Client: The target is a Crp/Fnr family transcriptional regulator from Bacteroidota: MSLNKINIPSCTACDHKKSGVSVFCNLNLHEIENLSEHKRNLFFKKGQLVFSEGNQPHGIFCIYKGKVKIHKMGDEGKDQIVRLAKASNIIGYRSIFNNNTYYASATAIEDTEVCFISKAYIIELIKTNSNLTFSFMNILSEDLKRAEESIIHMAQKHVRERIAEALLLLNEAYGLKDDGKTIDSTLTRREIANIAGTTTETSIRMLSELDKDKIIQLAGKDIRILDMKKLYRTANIFD

The starting minibinder is: ERFDYSGLSPPAAFFVRMVQAVDEVEYFLDNSDDDDGDDDDLEAERAFVQAVLEAYKAFKAEEEDQ

The predicted pose of the binder on its target:
């Protein structure tokens, strides 16, 4: 797919706006038309950086199509995945409001189409549209709830449990393919290890154990969830 | 402290403070060792997260009453 041939629709015709899943769904007609005139359409190939940790933020990215990992380089070069993002998600917006550089990097994990919106424009929208501001605050509140879960799990989890939890996170973030079992993601064993906070070698071993236990099935890069109930039990997740 | 709050409505100002709170929590998580986690530090951070969520609920409820 050519970098100059990606046809992201205008914001008035955007499927994510129409379905109500976009943070921008509550903009009035004038606001949405103006947003569409001020956005830039960008394409990132699998593996390309959308933005880099340490760089100055100049705007935000709304994912139209594709998948992105948000990650940090940890000690000794260990790459830790902090968050996963997909179509309709907004990334890179928090650093704008801290006057800080990007705290983490964003990398496309498949071919990805985004809308870029400048910092100056987003700040003006938040000043003039309380509904948009509350939409962003709702996203932040969900991030805080997930962070609280991470705090609880950090105190109580074994490595096997963290790998199982990573697989459930991928299912929640990306869903399953048409077969209803295969996680709709192309993440490597290294990237799964980064989500779970372990080494690649340990991740491979734990995934093999889950496969041997028939909780999952490993098929090349694909991971199929065979027994969802056992996966939840392995992750030690209770209501 | 470094961010320019001039011209911000109360919802926008609260949003900026909420962004800062999320970043502090993520910094804590990035710098915590889950093998040697201090239960007092984890409990304090969880309490901070709950306090921010309660403040947001109260702020949202107040704005809806207007």
């Amino acid at each position: 797919m050519s970098l100059n041939k990606i046809n992201i629709p205008s914001c008035t015709a955007c499927d994510h706006k129409k379905s109500g899943v976009s943070v921008f769904c509550n903009l009035n007609l004038h606001e949405i038309e103006n947003l569409s005139e001020h956005k830039r359409n960008l394409f990132f190939k699998k593996g390309q950086l959308v933005f880099s940790e340490g760089n100055q933020p100049h705007g935000i990215f709304c994912i139209y199509k594709g998948k992105v990992k948000i990650h940090k380089m940890g000690d000794e070069g260990k790459d830790q995945i902090v968050r996963l993002a997909k179509a309709s998600n907004i990334i890179g917006y928090r650093s704008i409001f801290n006057n800080n550089t990007y705290y983490a990097s964003a990398t496309a994990i498949e071919d990805t189409e985004v809308c870029f919106i400048s910092k100056a424009y987003i700040i003006e929208l938040i000043k003039t549209n309380s509904n948009l501001t509350f939409s962003f605050m709702n996203i932040l509140s969900e991030d805080l709830k997930r962070a609280e879960e991470s705090i609880i799990h950090m105190a109580q989890k074994h490595v096997r449990e963290r790998i199982a939890e990573a697989l459930l996170l991928l299912n929640e973030a990306y869903g399953l393919k048409d077969d209803g079992k295969t996680i709709d993601s192309t993440l490597t064993r290294r990237e799964i290890a980064n989500i779970a906070g372990t080494t690649t070698e340990t991740s491979i071993r734990m995934l093999s154990e889950l496969d041997k236990d028939k909780i999952i099935q490993l098929a090349g890069k694909d991971i199929r969830i065979l027994d969802m109930k056992k996966l939840y039990r392995t992750a030690n997740i209770f209501d | 402290e470094r961010f320019d709050y001039s011209g911000l409505s109360p919802p926008a100002a609260f949003f900026v403070r909420m962004v800062q709170a999320v970043d502090e929590v993520e910094y804590f998580l990035d710098n915590s060792d889950d093998d040697d986690g201090d239960d007092d530090d984890l409990e304090a951070e969880r309490a901070f997260v709950q306090a921010v969520l309660e403040a947001y609920k109260a702020f949202k409820a107040e704005e809806e009453d207007q």

Consultant: Every structure and binding effect here is computed, not measured.

Client: The binder's R46 lies against target E148 and I152, forming a salt bridge with E148. How does R46Y alter recognition?

Consultant: Predicted recognition worsens sharply. No reliable bound arrangement emerges, so the cause is unclear. The starting design remains our template.

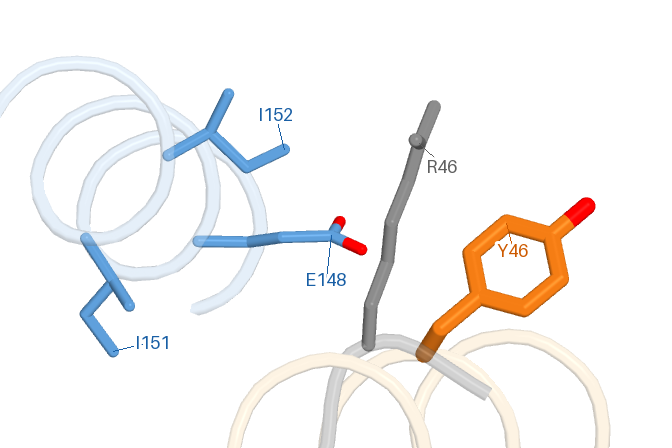
R46Y near target E148, I151 and I152, with the old side chain gray, the new one orange and target residues blue. These views use one predicted model apiece and draw its polar contacts as dashes; the discussion ignores those that don't recur across predictions.

Client: Binder E26 pairs with target R94, Q50 hydrogen-bonds to E148, and V52 touches L144. Does E26D+Q50E+V52A cost us binding?

Consultant: Yes, much predicted binding is lost, and the complex becomes uncertain. Shorter side chains may fall short of R94 and L144, and E50 may repel E148, but these effects can't be separated.

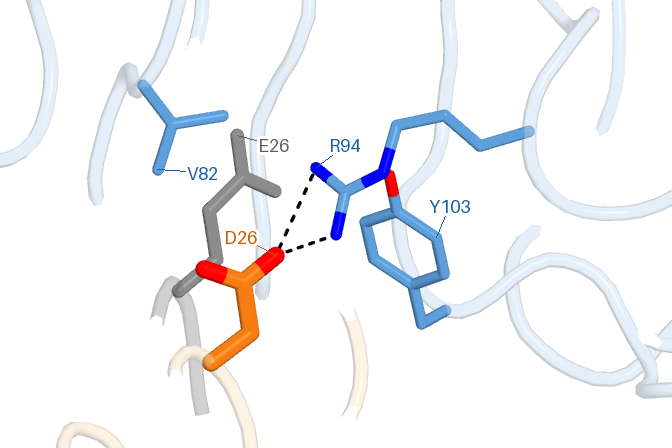
E26D with target V82, R94 and Y103.

Client: Would K60Y, where the lysine rests on target F134, compromise the hold?

Consultant: Yes, likely severely. The mutant has no dependable modelled placement. Perhaps a rigid ring fits poorly where a flexible chain lay.

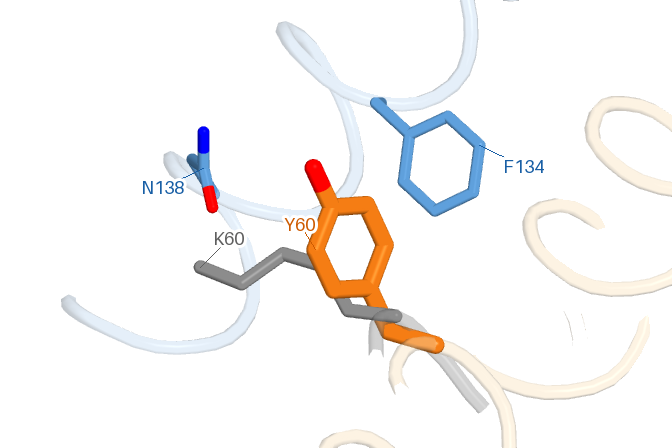
K60Y overlaid on the template's pose, with target F134 and N138.

Client: Binder F15 sits among target Y93, F97, I126, T133, F136, M137 and L140. Up, down or flat after F15L?

Consultant: Up, in the prediction. Leucine gives up Y93 and L140 but keeps the rest, and the binder's N-terminus gains a hydrogen bond to target K119. A smaller hydrophobic side chain may settle more comfortably into this pocket. This mutant becomes the template.

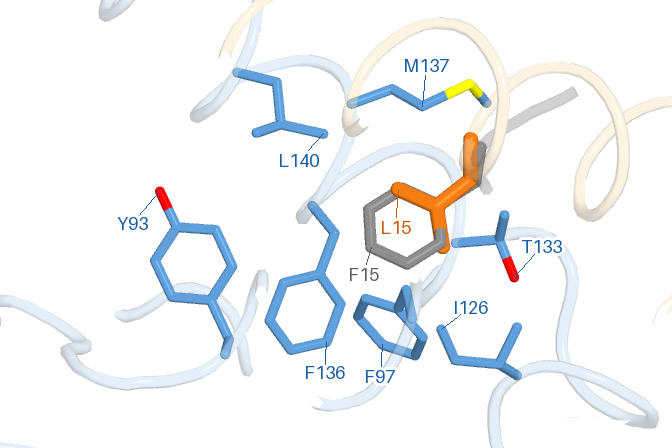
F15L amid target Y93, F97, I126, T133, F136, M137 and L140.

Client: Binder Y5 hydrogen-bonds to target N99 and the backbone of F97. Is binding worse or better with Y5E?

Consultant: Most likely neither. Glutamate makes no lasting target contact, which suggests those bonds contribute little. We keep the template.

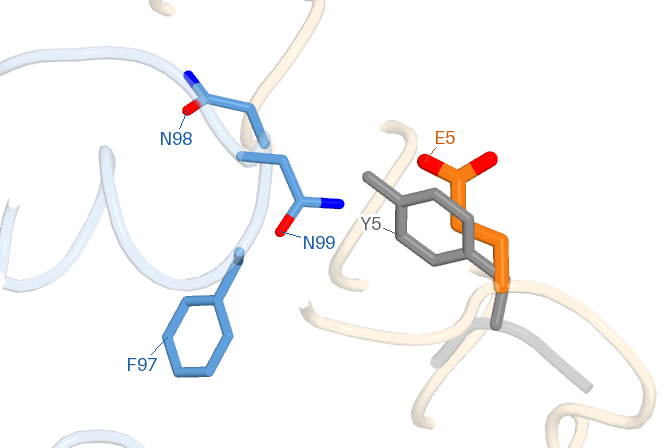
Y5E beside target F97, N98 and N99.

Client: Would L42A make the binder better? That leucine nestles against target I151, M154 and A155.

Consultant: Probably not; it looks far worse, with no convincing complex predicted. Alanine is presumably too small to cover this hydrophobic patch.

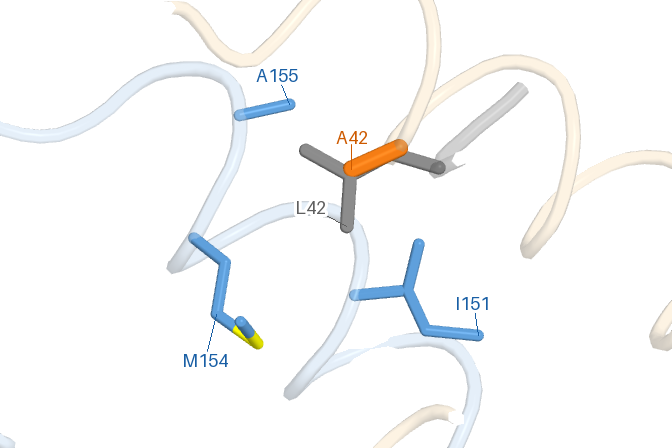
L42A overlaid on the template's pose, with target I151, M154 and A155.

Client: Binder A21 only grazes target L144. How does A21E alter recognition?

Consultant: Predicted recognition worsens greatly, leaving no clear binding mode. A larger, charged side chain may be hard to accommodate beside that leucine.

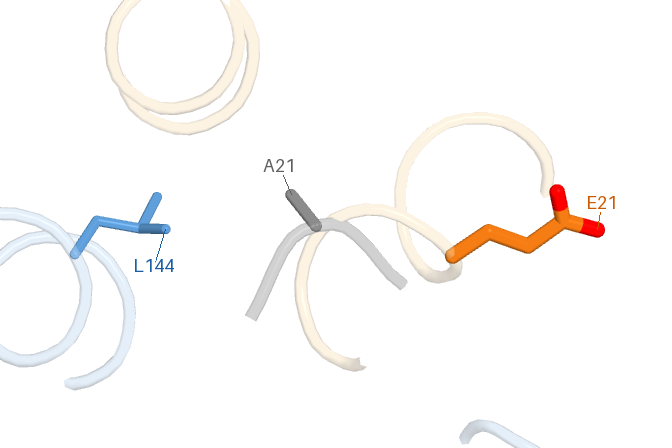
A21E next to target L144.

Client: Binder A12 brushes target I126 and T133, D30 hydrogen-bonds to Y103, and R46 meets E148 and I152. Does A12P+D30L+R46L cost anything?

Consultant: No, predicted binding holds, and the template stays. P12 makes the same light contacts, L30 lies against target K72, and L46 against I151 and I152. Hydrophobic contact may offset the lost polar bonds, so the salt bridge to E148 seems replaceable.

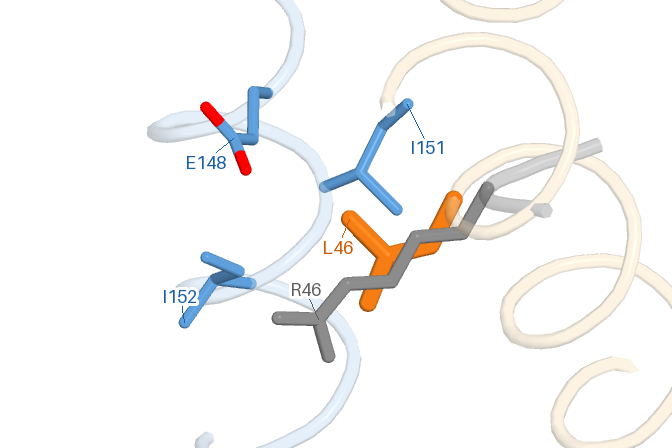
R46L with target E148, I151 and I152.

Client: Binder F14 touches target M137, D39 has no regular partner, and Q50 hydrogen-bonds to E148. Would F14M+D39P+Q50R compromise the hold?

Consultant: Yes, likely by a lot. M14 still touches M137, P39 stays unengaged, and R50 forms a salt bridge with E148. Binder K60 loses a hydrogen bond to target N138, but the contacts hardly explain so large a drop.

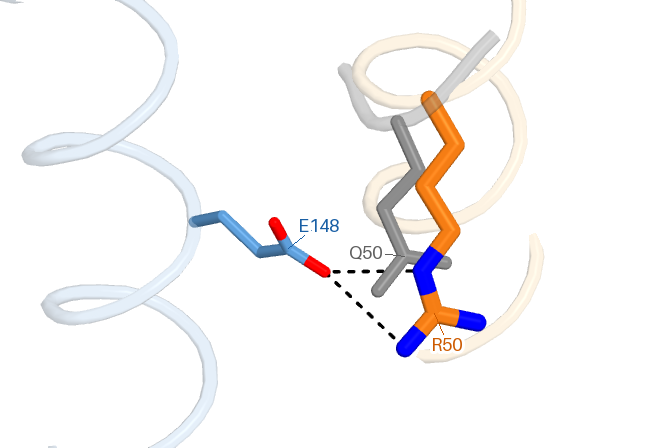
Q50R with target E148.

Client: Binder loop residues D34 and G37 make no sustained target contact, while R46 has E148 and I152. Up, down or flat after D34P+G37V+R46Y?

Consultant: Up, by the modelling, so this is the new template. P34 rests on target M154, V37 skims H158, and Y46 lies against E148 and I152. Nearby, binder D35 gains a salt bridge to K157, and D39 a hydrogen bond to H158.

Proline and valine may stiffen the loop in a useful shape, though no swap can be credited individually. R46Y alone fares badly in the starting design, so its effect apparently depends on the surrounding sequence.

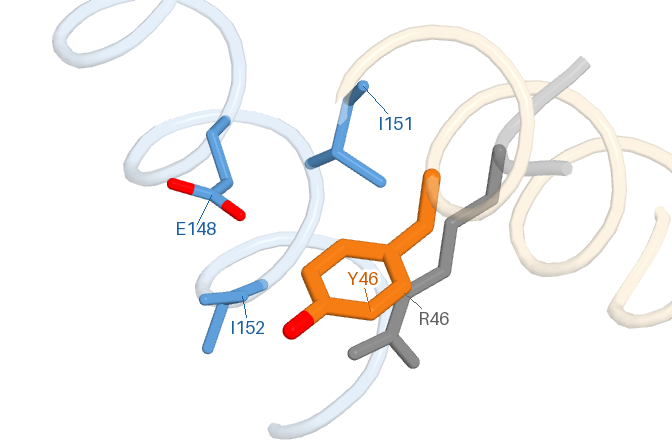
R46Y with target E148, I151 and I152.

Client: Binder R2 leans on target N99. Is binding worse or better with R2P?

Consultant: Most likely neither. Proline only brushes N99 and K119, so the arginine side chain probably matters little. The template stands.

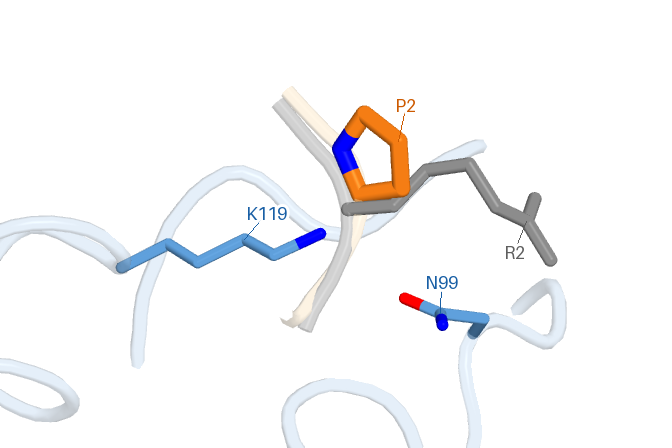
R2P near target N99 and K119.

Client: Binder F14 touches target M137, D39 now engages H158 and R162, and V49 meets L144. Would F14M+D39P+V49I make the binder better?

Consultant: Probably not; predicted binding looks unchanged, so we leave these out. M14 keeps M137, P39 loses both partners, and I49 adds A147 and E148. Gains and losses may cancel. Tolerance of F14M and D39P here casts suspicion on Q50R for the earlier drop, although the template differs.

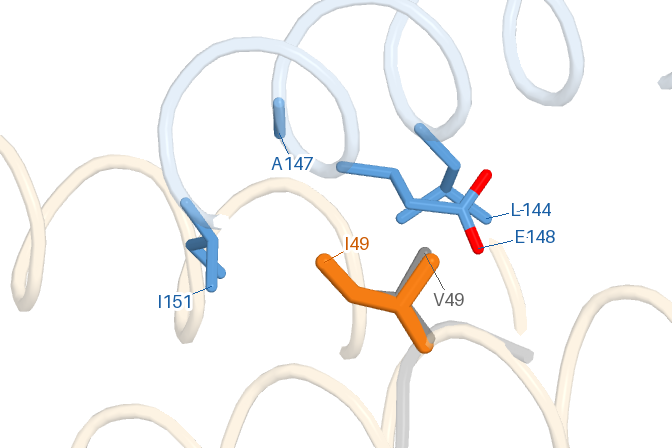
V49I with target L144, A147, E148 and I151.

Client: Binder F3 contacts target F97 and I123, with a backbone hydrogen bond to N99. M18 covers M137, L140 and S141, and V22 meets R94, L140, D143 and L144. How does F3V+M18D+V22F alter recognition?

Consultant: Predicted recognition worsens drastically, with no trustworthy complex. Aspartate would bury a charge against hydrophobic residues, phenylalanine may crowd position 22, and valine may leave a gap at position 3. Any of them could be responsible.

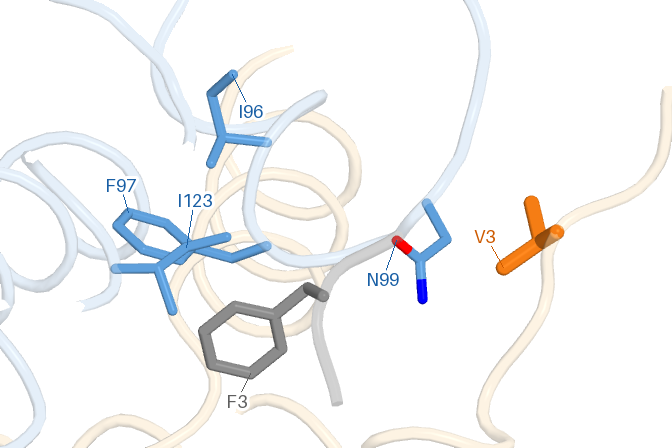
F3V overlaid on the template's pose, with target I96, F97, N99 and I123.

Client: Binder E63 lies against target F134. Does E63V cost us anything?

Consultant: No cost is predicted, but no gain to carry forward. Valine also touches F134, suggesting this contact doesn't need the charge.

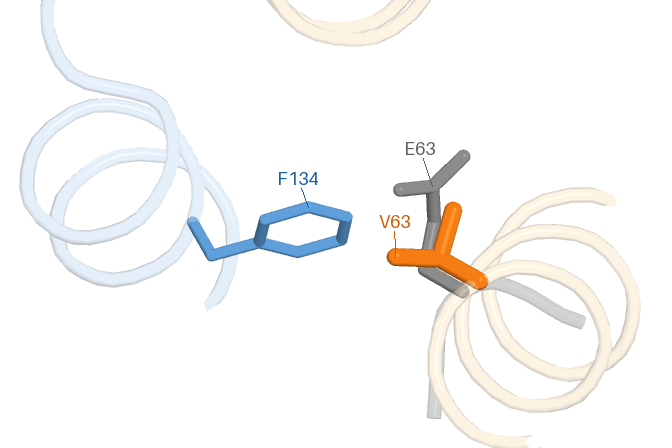
E63V beside target F134.

Client: Binder L29 contacts target A147, S150 and M154, while D30 just reaches K72 and Q50 just reaches E148. Would L29M+D30I+Q50K compromise the hold?

Consultant: Unlikely; the predicted hold stays about the same, and so does our template. M29 trades A147 for I151, I30 lies against K72, V82 and Y103, and K50 only grazes E148. The added contacts may be too peripheral to help.

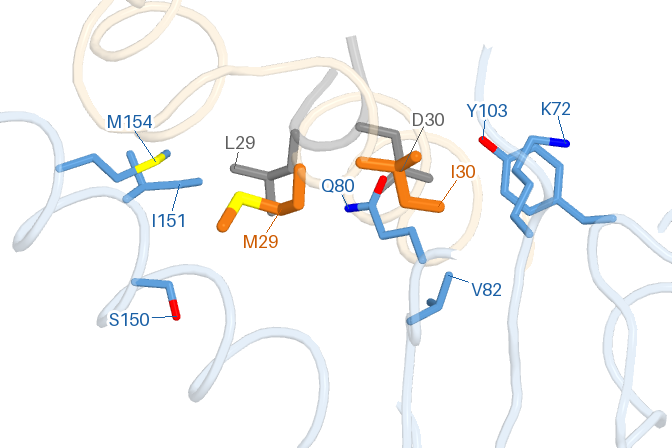
L29M and D30I with target K72, Q80, V82, Y103, S150, I151 and M154.

Client: Binder Y5 hydrogen-bonds to target F97 and N99, E26 pairs with R94, and F59 touches F134. Up, down or flat after Y5F+E26R+F59L?

Consultant: Flat, as modelled. F5 only skims its old partners, R26 lightly touches V82, R94 and Y103, and L59 contacts F134 and M137. Even charge reversal at position 26 is tolerated in this combination, so that salt bridge seems dispensable.

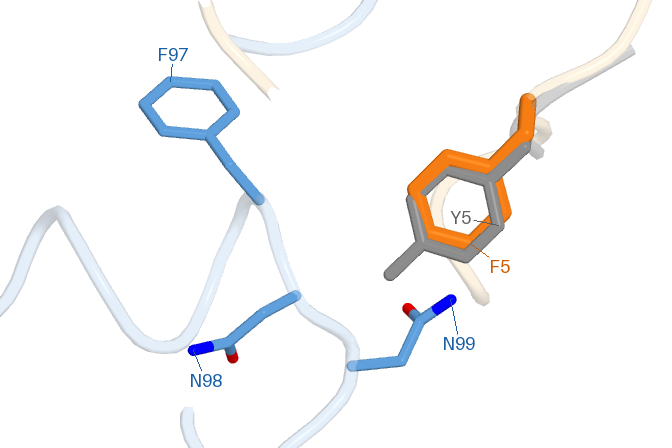
Y5F beside target F97, N98 and N99.

Client: Which design comes out best overall?

Consultant: The template carrying F15L+D34P+G37V+R46Y, predicted to bind far better than the start: ERFDYSGLSPPAAFLVRMVQAVDEVEYFLDNSDPDDVDDDDLEAEYAFVQAVLEAYKAFKAEEEDQ

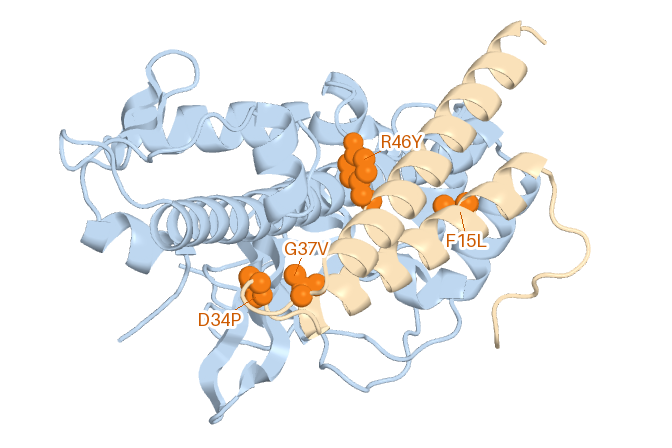
The final complex, target pale blue and binder pale orange, with side chains that differ from the start as orange spheres.

Client: What does this target want from a binder?

Consultant: The predictions favor hydrophobic coverage along the target helix running through F134, M137, L140, L144, I151 and M154. They prefer leucine to phenylalanine at binder position 15, in the pocket by target F97, and leucine to alanine at 42. Binder M18, V22, V49, L53 and Y56 line the same face, and D23 pairs with target R94, though none is tested alone.

They also favor P34, V37 and Y46 together, with the neighbouring acidic residues facing target K157, H158 and R162. Binder positions 2, 5 and 63 look permissive.

They disfavor glutamate at 21, tyrosine at 60, and tyrosine at 46 as a lone swap in the starting design. Aspartate at 18, phenylalanine at 22, and glutamate or arginine at 50 deserve caution, although each appears only alongside other swaps.